A histidine on one strand of the target lay against three antibody side chains, one from each hypervariable loop of VH. The target was an HMA domain-containing protein from Acidobacteriota, and the site around this histidine spanned several strands and their adjoining loops. The binder was an antibody Fv.

Target sequence: MKVANESTSEPRKNDNGFTTVTAPEIVCGGCASSITKAFADVEGVSAVEVDVQTKRVTVHHDQATSREKIVEVLDRAGYSAE

Starting design: VH: QVQLQESGPGLVKPSETLSLTCTVSGFSISFQLWHWVRQAPGKGLEWLGVIYSGGTTNYNTPFTSRLTISVDTSKNQFSLKLSSVTAADTAVYYCARSEQLAFDHWGQGTLVTVSS VL: EIVLTQSPDFQSVTPKEKVTITCRASQSISDHLHWYQQKPDQSPKLLIKHASELESGIPSRFSGSGSGTDFTLTINSLEAEDAATYYCQQSYGYPATFGQGTKLEIK

Backbone model:
């Protein structure tokens, strides 16, 4: 008897990546804390880096997390991406 | 001041496992991205992979079957194991930290020679 | 994978001259390009991040420019201590990749 197990074809070690966007509304460390908090409950996100000086947000995430989702989370937090 | 220091055996026999540890001082290893980069003698830099503080990894494609990067937060260390080594794995191995994926801190490097 | 091609591979230059090193990416990488200096028997040292941002503690004679596929590292008025190999690196996507290096020697 052969059991089909779709999860055995699941991703290798390299299924995590990142997305970097610029969010011009970032002006201070409070913005960085708000952005980090906005991603805390987003499934598939493993790290968030915010550079206040350059207004960059780098989100480290799995393959299921899209750029569109990341932009949506930022937008709801008040930080429109360019 | 963040400081990184590689440690481990400098000589490894072919087919065995190369094992290195990077000790991080002056900064917590948590919430950071930690990388291994190597340089064969007289050659350029080759990125091996990254470990995120939560244990998630990304490995350069040629190494996905042989490379394991791990982190021990209680010791403020992360490590590299490269199995089934050959002479082509002879290199200086660097550990590094990235910020916005630029490598802003590097260890001093340790030469690992693969020889019988 | 994103390939970075540097030019030249090697250059012998006179002190006080301006030096230009280029890095060309196989696809657009926006400004996600960084420059490193490596002296013999030393680890790489970050000089420029995100194409043009001078890293803290790096002399102002170093500068970077470019966006998209074509990037330039400039050393304005070369000093003897600048003899080294220079690498570009992209952070647009995994795997991180480096250019093949440009070795500078002083005449």
């Amino acid at each position: 008897m052969k059991v089909a197990n779709e999860s055995t074809s699941e991703p290798r070690k390299n299924d995590n990546g990142f997305t970097t966007v610029t969010a011009p509304e970032i002006v201070c460390g409070g913005c960085a804390s708000s952005i980090t908090k906005a991603f805390a409950d987003v499934e598939g996100v493993s790290a968030v880096e915010v550079d206040v000086q350059t207004k960059r947000v780098t989100v480290h995430h799995d393959q299921a997390t899209s750029r569109e989702k990341i932009v949506e989370v930022l937008d709801r937090a008040g930080y429109s991406a360019e | 001041q963040v400081q990184l220091q590689e440690s481990g055996p400098g000589l490894v026999k072919p087919s065995e496992t190369l094992s290195l540890t990077c000790t991080v001082s002056g900064f917590s290893i948590s919430f950071q991205l930690w990388h291994w980069v190597r340089q064969a003698p007289g050659k350029g830099l080759e990125w091996l992979g990254v470990i995120y503080s939560g244990g998630t990894t990304n490995y350069n494609t040629p190494f996905t079957s042989r490379l394991t990067i791990s982190v021990d937060t209680s010791k403020n260390q992360f490590s590299l194991k490269l199995s089934s080594v050959t002479a082509a794995d002879t290199a200086v191995y660097y550990c590094a930290r990235s910020e916005q994926l630029a490598f802003d801190h590097w260890g001093q490097g340790t030469l690992v020679t693969v020889s019988s | 994978e994103i390939v970075l091609t540097q030019s030249p591979d090697f250059q012998s230059v006179t002190p006080k001259e301006k030096v230009t090193i280029t890095c060309r990416a196989s696809q657009s990488i926006s400004d996600h390009l960084h420059w490193y200096q490596q002296k013999p028997d030393q680890s790489p040292k970050l000089l420029i991040k995100h194409a043009s941002e001078l890293e803290s503690g790096i002399p102002s004679r170093f500068s970077g420019s470019g966006s998209g596929t074509d990037f330039t590292l400039t050393i304005n008025s070369l000093e003897a201590e600048d003899a080294a190999t220079y690498y570009c690196q992209q952070s647009y996507g995994y795997p991180a990749t480096f250019g093949q290096g440009t070795k500078l020697e002083i005449k």

All structures and binding changes came from a computer model that assessed predicted complexes, and none was measured. Residues were numbered sequentially along each chain, without an antibody numbering scheme.

At the start, VH Leu33, Tyr52 and Leu101 surrounded that histidine, target His60, while VH Leu101 and VL Tyr94 met target Phe18. VH Gln100 hydrogen-bonded to target Glu49 and Thr58, and VL Asp31 formed a salt bridge with target Arg56. Each variant was made from, and compared with, the best design so far, called the parent.

## Variant 1: VH 52

The first substitution put isoleucine in place of VH Tyr52, which had both rested against and hydrogen-bonded to target His60. Computed binding went up, and this variant became the parent. Isoleucine gave up the hydrogen bond but kept the packing and also reached target Asn16, while VH Asn58 lost contact with target Asn14. A compact aliphatic side chain apparently fitted well enough to outweigh the missing hydroxyl.

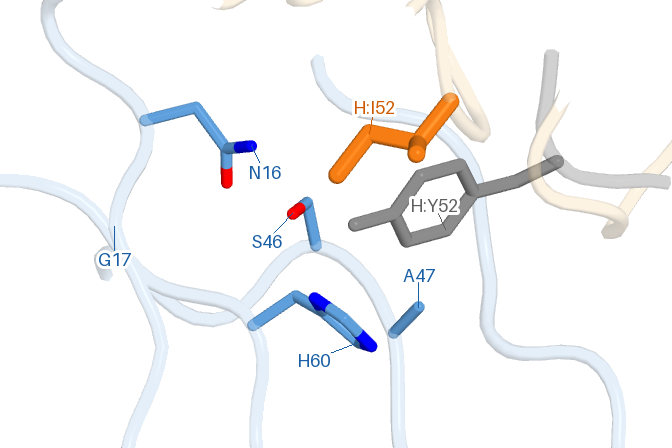
Isoleucine (orange) in place of VH Tyr52 (gray), with target residues including Asn16, Ser46 and His60 in blue. Only one of the repeated predictions is pictured each time, with dashes for its possible hydrogen bonds; the discussion ignores those that don't recur across predictions.

## Variant 2: VH 54 and VL 93

Serine in place of VH Gly54 came with leucine in place of VL Gly93. The former glycine had no lasting target contact, and the latter only grazed target Phe18. Computed binding went down sharply, and the complex could not be modelled reliably. Glycine permits tight spacing and unusual backbone angles, so either new side chain may have disturbed its loop.

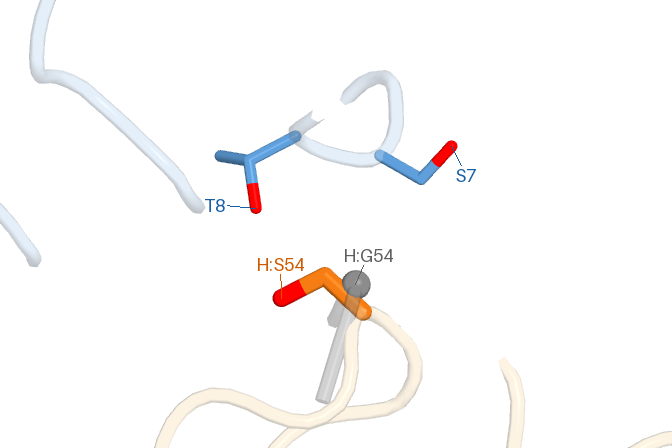
Serine in place of VH Gly54, overlaid on the parent's pose near target Ser7 and Thr8.

## Variant 3: VH 52

This variant carried leucine in place of VH Ile52, which lay against target Asn16 and His60. Computed binding held about level, so isoleucine stayed. Leucine kept both contacts and added target Ser46, suggesting that the position accepted either branching pattern in a hydrophobic side chain of this size.

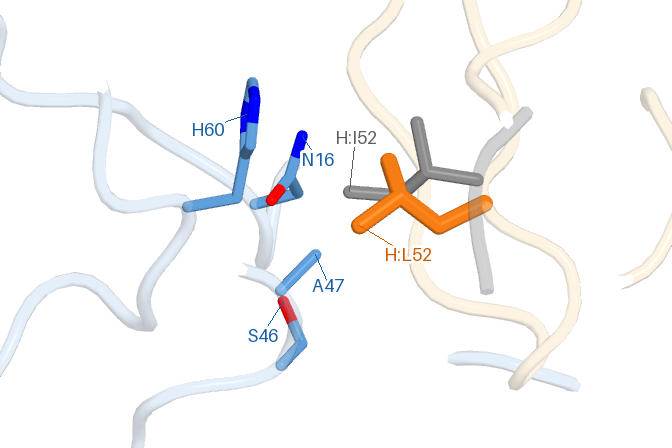
Leucine in place of VH Ile52, beside target Asn16, Ser46, Ala47 and His60.

## Variant 4: VH 100

Lysine was put in place of VH Gln100. The glutamine had hydrogen-bonded to the backbone of target Glu49 and, through its own backbone, to that same residue. It also hydrogen-bonded to target Thr58 and leaned on Asp51. Computed binding went far down, with no dependable arrangement of the complex. An amide can both donate and accept hydrogen bonds, and lysine's charged, donor-only tip probably could not reproduce that pattern.

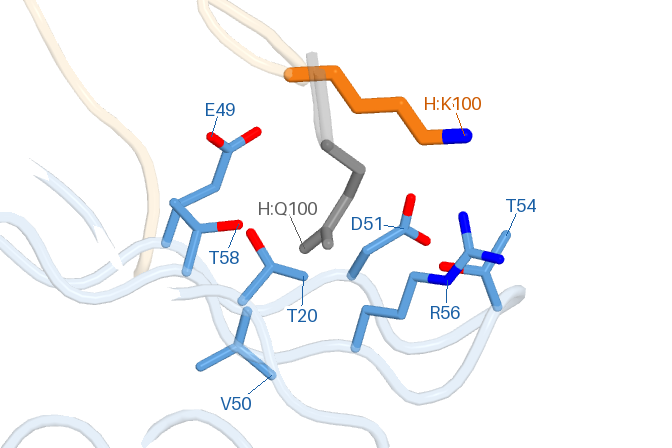
Lysine in place of VH Gln100, near target Glu49, Asp51 and Thr58.

## Variant 5: VH 99 and 100

Tyrosine in place of VH Glu99, which just brushed target Glu49, was paired with glutamate in place of VH Gln100, the partner of target Glu49, Asp51 and Thr58. The pair sent computed binding steeply down and left the antibody's placement uncertain. Glutamate has glutamine's shape but lacks its side-chain donor, and may have been repelled by the target's acids. The tyrosine's share could not be separated.

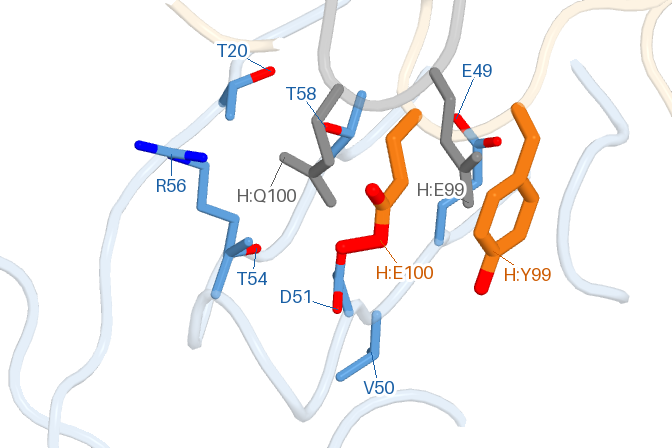
Tyrosine in place of VH Glu99 and glutamate in place of VH Gln100, near target Glu49, Asp51 and Thr58.

## Variant 6: VH 53 and VL 94

Here phenylalanine stood in place of VH Ser53, and methionine in place of VL Tyr94. The serine had skimmed target Ser46, while the tyrosine lay over target Gly17 and Phe18. Computed binding went down heavily, and no trustworthy complex emerged. Crowding by the new ring, loss of the old one, or both could have been responsible.

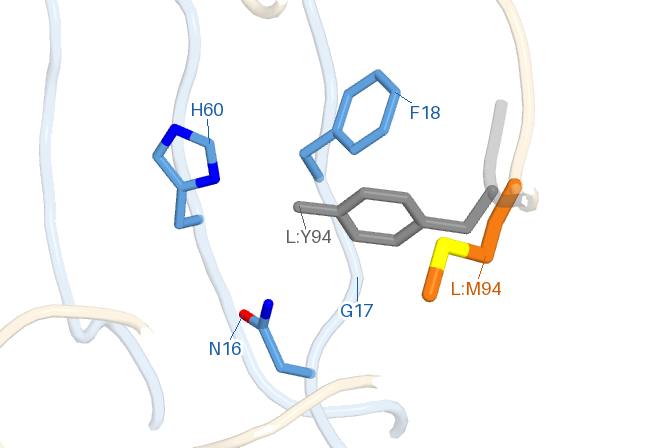
Methionine in place of VL Tyr94, overlaid on the parent's pose beside target Gly17 and Phe18.

## Variant 7: VL 94

Asparagine in place of VL Tyr94 changed the side chain covering target Gly17 and Phe18. Computed binding went down. Asparagine still touched both and added a backbone-to-backbone hydrogen bond with Phe18, but the antibody shifted. VH Thr57 gained a backbone hydrogen bond to target Asn16, VH Asn58 traded its bond to that residue for packing on target Asn16 and Gly17, and VH Tyr59 left target Lys13. The broad ring may have steadied a more favorable orientation.

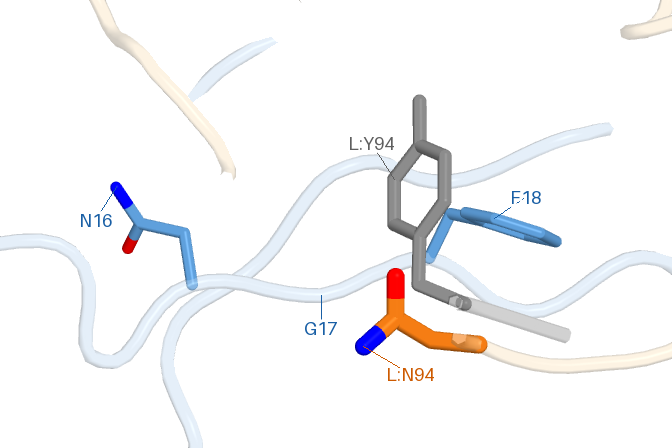
Asparagine in place of VL Tyr94 near target Asn16, Gly17 and Phe18, with the parent overlaid on the new pose.

## Variant 8: VH 100

Next came tryptophan in place of VH Gln100, amid target Glu49, Asp51 and Thr58. Computed binding went down a long way, and the antibody could not be positioned with confidence. The rigid indole was probably too bulky here, and ill suited to replacing the amide's hydrogen bonds.

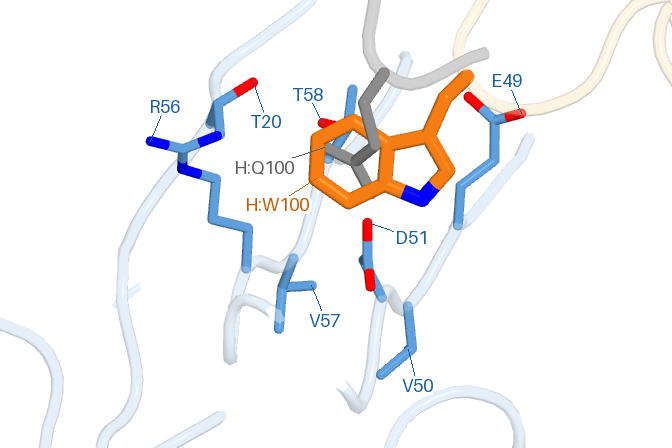
Tryptophan in place of VH Gln100, near target Glu49, Asp51, Arg56 and Thr58.

## Variant 9: VH 31

Tyrosine in place of VH Phe31 added a hydroxyl to a ring with no consistent target contact in this parent. With it, computed binding went down. Tyrosine made no consistent contact either, so the contacts did not explain the result.

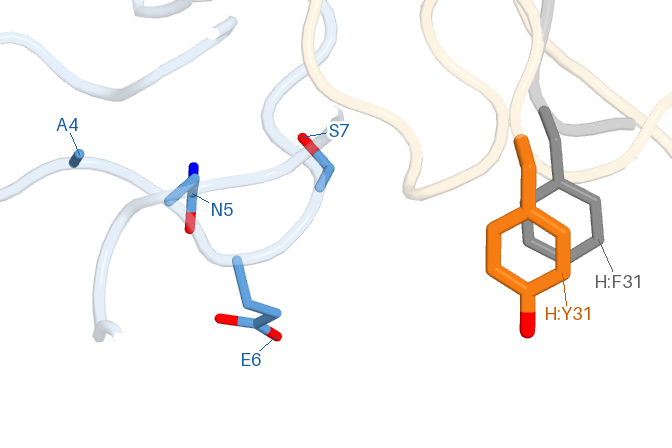
Tyrosine in place of VH Phe31, with target Ala4, Asn5, Glu6 and Ser7.

## Variant 10: VH 33

This substitution set tyrosine in place of VH Leu33, one of the side chains around target His60. Computed binding went down markedly, leaving no reliable structure to inspect. With VH Ile52 and Leu101 also against the histidine, there may have been too little room for an aromatic ring.

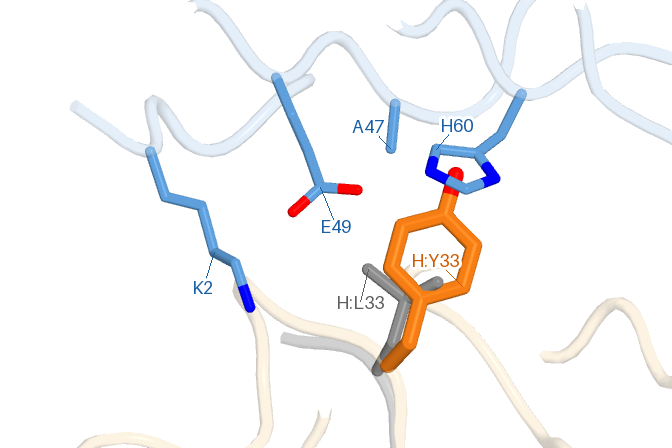
Tyrosine in place of VH Leu33, overlaid on the parent's pose near target Ala47, Glu49 and His60.

## Variant 11: VH 99

Phenylalanine went in place of VH Glu99, which had only glancing contact with target Glu49. Computed binding went up, and the substitution joined VH Ile52 in the parent. The ring settled against target Glu49 and Asp51, although VH Tyr59 lost its contact with target Lys13. The likely benefit was added packing surface together with the removal of a negative charge beside an acidic patch. In hindsight, this made the glutamate at VH 100 the likelier cause of the loss in variant 5.

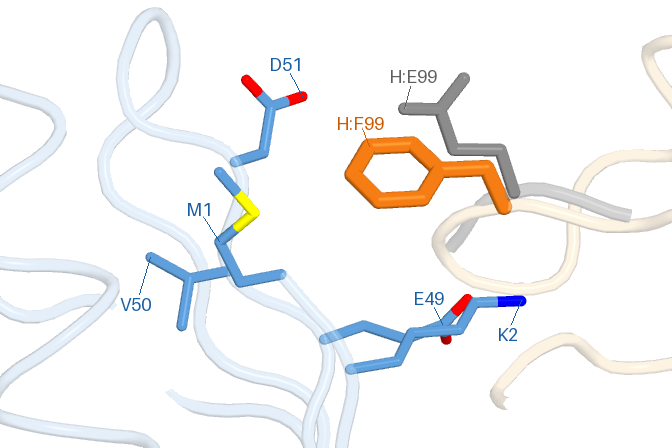
Phenylalanine in place of VH Glu99, beside target Glu49, Val50 and Asp51.

## Variant 12: VH 59 and VL 92

Alanine in place of VH Tyr59 was combined with proline in place of VL Tyr92. The VH tyrosine had rested on target Asn14 and hydrogen-bonded to it through its own backbone, whereas the VL tyrosine scarcely reached target Phe18. Computed binding went far down, and the binding geometry was unresolved. Lost packing or a loop distorted by proline could each have contributed.

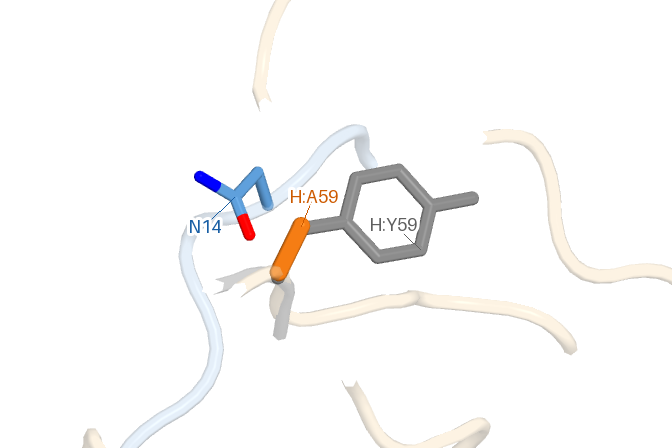
Alanine in place of VH Tyr59, overlaid on the parent's pose beside target Asn14.

## Variant 13: VL 94

Asparagine in place of VL Tyr94 returned in the parent carrying VH Phe99, where the tyrosine touched target Asn16, Gly17 and Phe18. This time computed binding went down sharply. Asparagine kept only the last two partners, and the antibody moved again. VH Tyr59 lost its backbone hydrogen bond to target Asn14, while VH Leu33, Thr56 and Asn58 gained packing on target Glu49, Ser46 and Gly17, respectively. Those gains apparently could not make up for the ring.

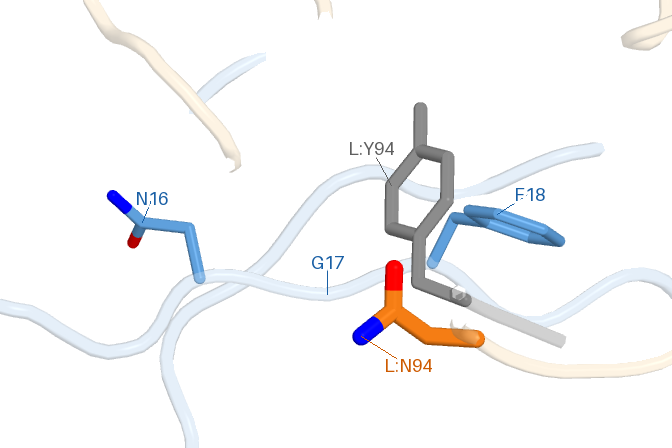
Asparagine in place of VL Tyr94 beside target Asn16, Gly17 and Phe18, with the parent superimposed on the new pose.

## Variant 14: VH 31 and 100

This variant had asparagine in place of VH Phe31 and arginine in place of VH Gln100. In the current parent, the phenylalanine lay against target Lys2, Val3 and Ala4, and the glutamine still engaged target Glu49, Asp51 and Thr58. Computed binding went down steeply, without a credible model of the complex. Arginine's charge might have suited the acids, but its length probably did not suit the hydrogen-bond geometry. Losing the phenylalanine may also have mattered.

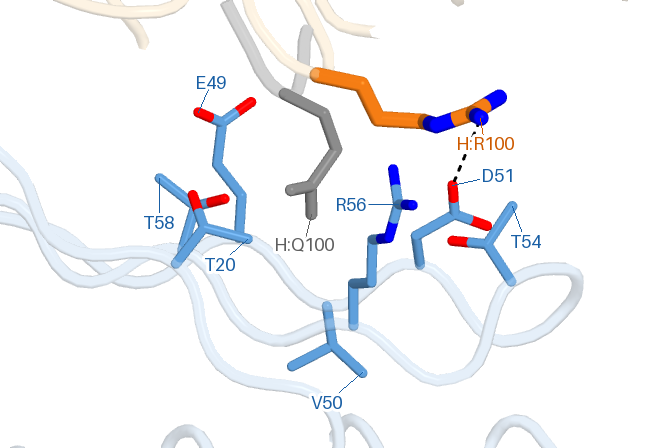
Arginine in place of VH Gln100, near target Glu49, Asp51 and Thr58.

## Variant 15: VH 101

Glycine in place of VH Leu101 removed a side chain touching target Phe18, Thr58 and His60. That took computed binding far down. Glycine made no stable target contact, and the antibody shifted. The backbone hydrogen bond from VH Thr57 to target Asn16 disappeared, as did the salt bridge from VL Glu53 to target Arg56, though VH Leu33 and Asn58 gained some packing. Leucine had probably filled a central hydrophobic space and helped hold the loop's shape.

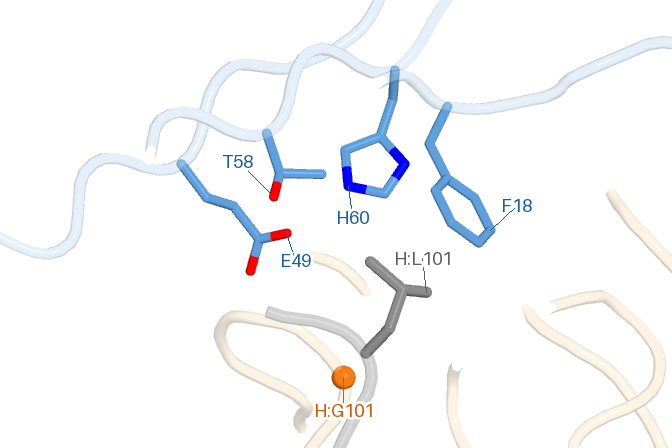
Glycine in place of VH Leu101, with target Phe18, Glu49, Thr58 and His60.

## Variant 16: VH 56 and VL 53

Valine in place of VH Thr56 accompanied leucine in place of VL Glu53. The threonine had touched target Asn16, and the glutamate had formed a salt bridge with target Arg56 while sitting near the like-charged Asp51. Computed binding went up, and both substitutions were kept.

Valine met target Ser46 as well as Asn16, whereas leucine only grazed target Gln53 and Thr54. VH Thr57 lost its backbone hydrogen bond with target Asn16, and VL His32 and His50 came away from target Thr20 and Arg56, respectively. Better packing by valine or relief of charge repulsion may have outweighed these losses and that of the salt bridge, but neither substitution was tested alone.

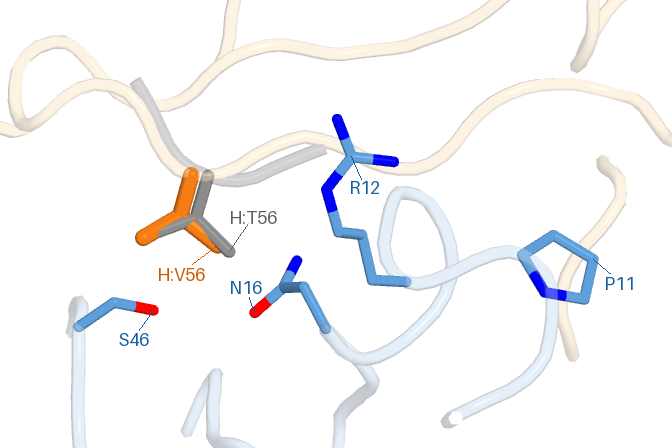
Valine in place of VH Thr56, near target Pro11, Arg12, Asn16 and Ser46.

## What the predictions favored

Variant 16 was the best design overall, with computed binding far above the start. It carried VH Ile52, Val56 and Phe99, together with VL Leu53.

Final design: VH: QVQLQESGPGLVKPSETLSLTCTVSGFSISFQLWHWVRQAPGKGLEWLGVIISGGVTNYNTPFTSRLTISVDTSKNQFSLKLSSVTAADTAVYYCARSFQLAFDHWGQGTLVTVSS VL: EIVLTQSPDFQSVTPKEKVTITCRASQSISDHLHWYQQKPDQSPKLLIKHASLLESGIPSRFSGSGSGTDFTLTINSLEAEDAATYYCQQSYGYPATFGQGTKLEIK

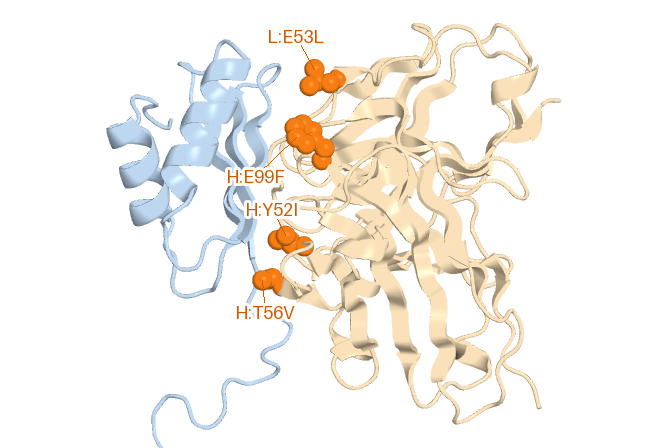
The whole final complex, with the target pale blue, the binder pale orange and the side chains that differed from the start as orange spheres.

The predictions favored medium-sized aliphatic side chains around target His60 and Phe18: leucine at VH 33 and 101, and isoleucine or leucine at VH 52. They also preferred tyrosine at VL 94, lying over target Gly17 and Phe18. At the acidic patch of target Glu49 and Asp51, they favored neutral partners, with glutamine at VH 100 for hydrogen bonding and phenylalanine at VH 99 for packing.

Toward the edges, valine at VH 56 and leucine at VL 53 were favored as a pair. The best model also had hydrogen bonds from VH 57 to 59 to the target loop bearing Lys13, Asn14 and Asn16, and kept the salt bridge between VL Asp31 and target Arg56, though none of these was tested alone.

The changes to avoid, by the same predictions, were replacing VH Gln100 with charged or bulky residues, putting tyrosine at VH 31 or 33, and shrinking VH Leu101 or VL Tyr94. Altered loop glycines and a proline at VL 92 also warranted caution, although they appeared only in paired substitutions.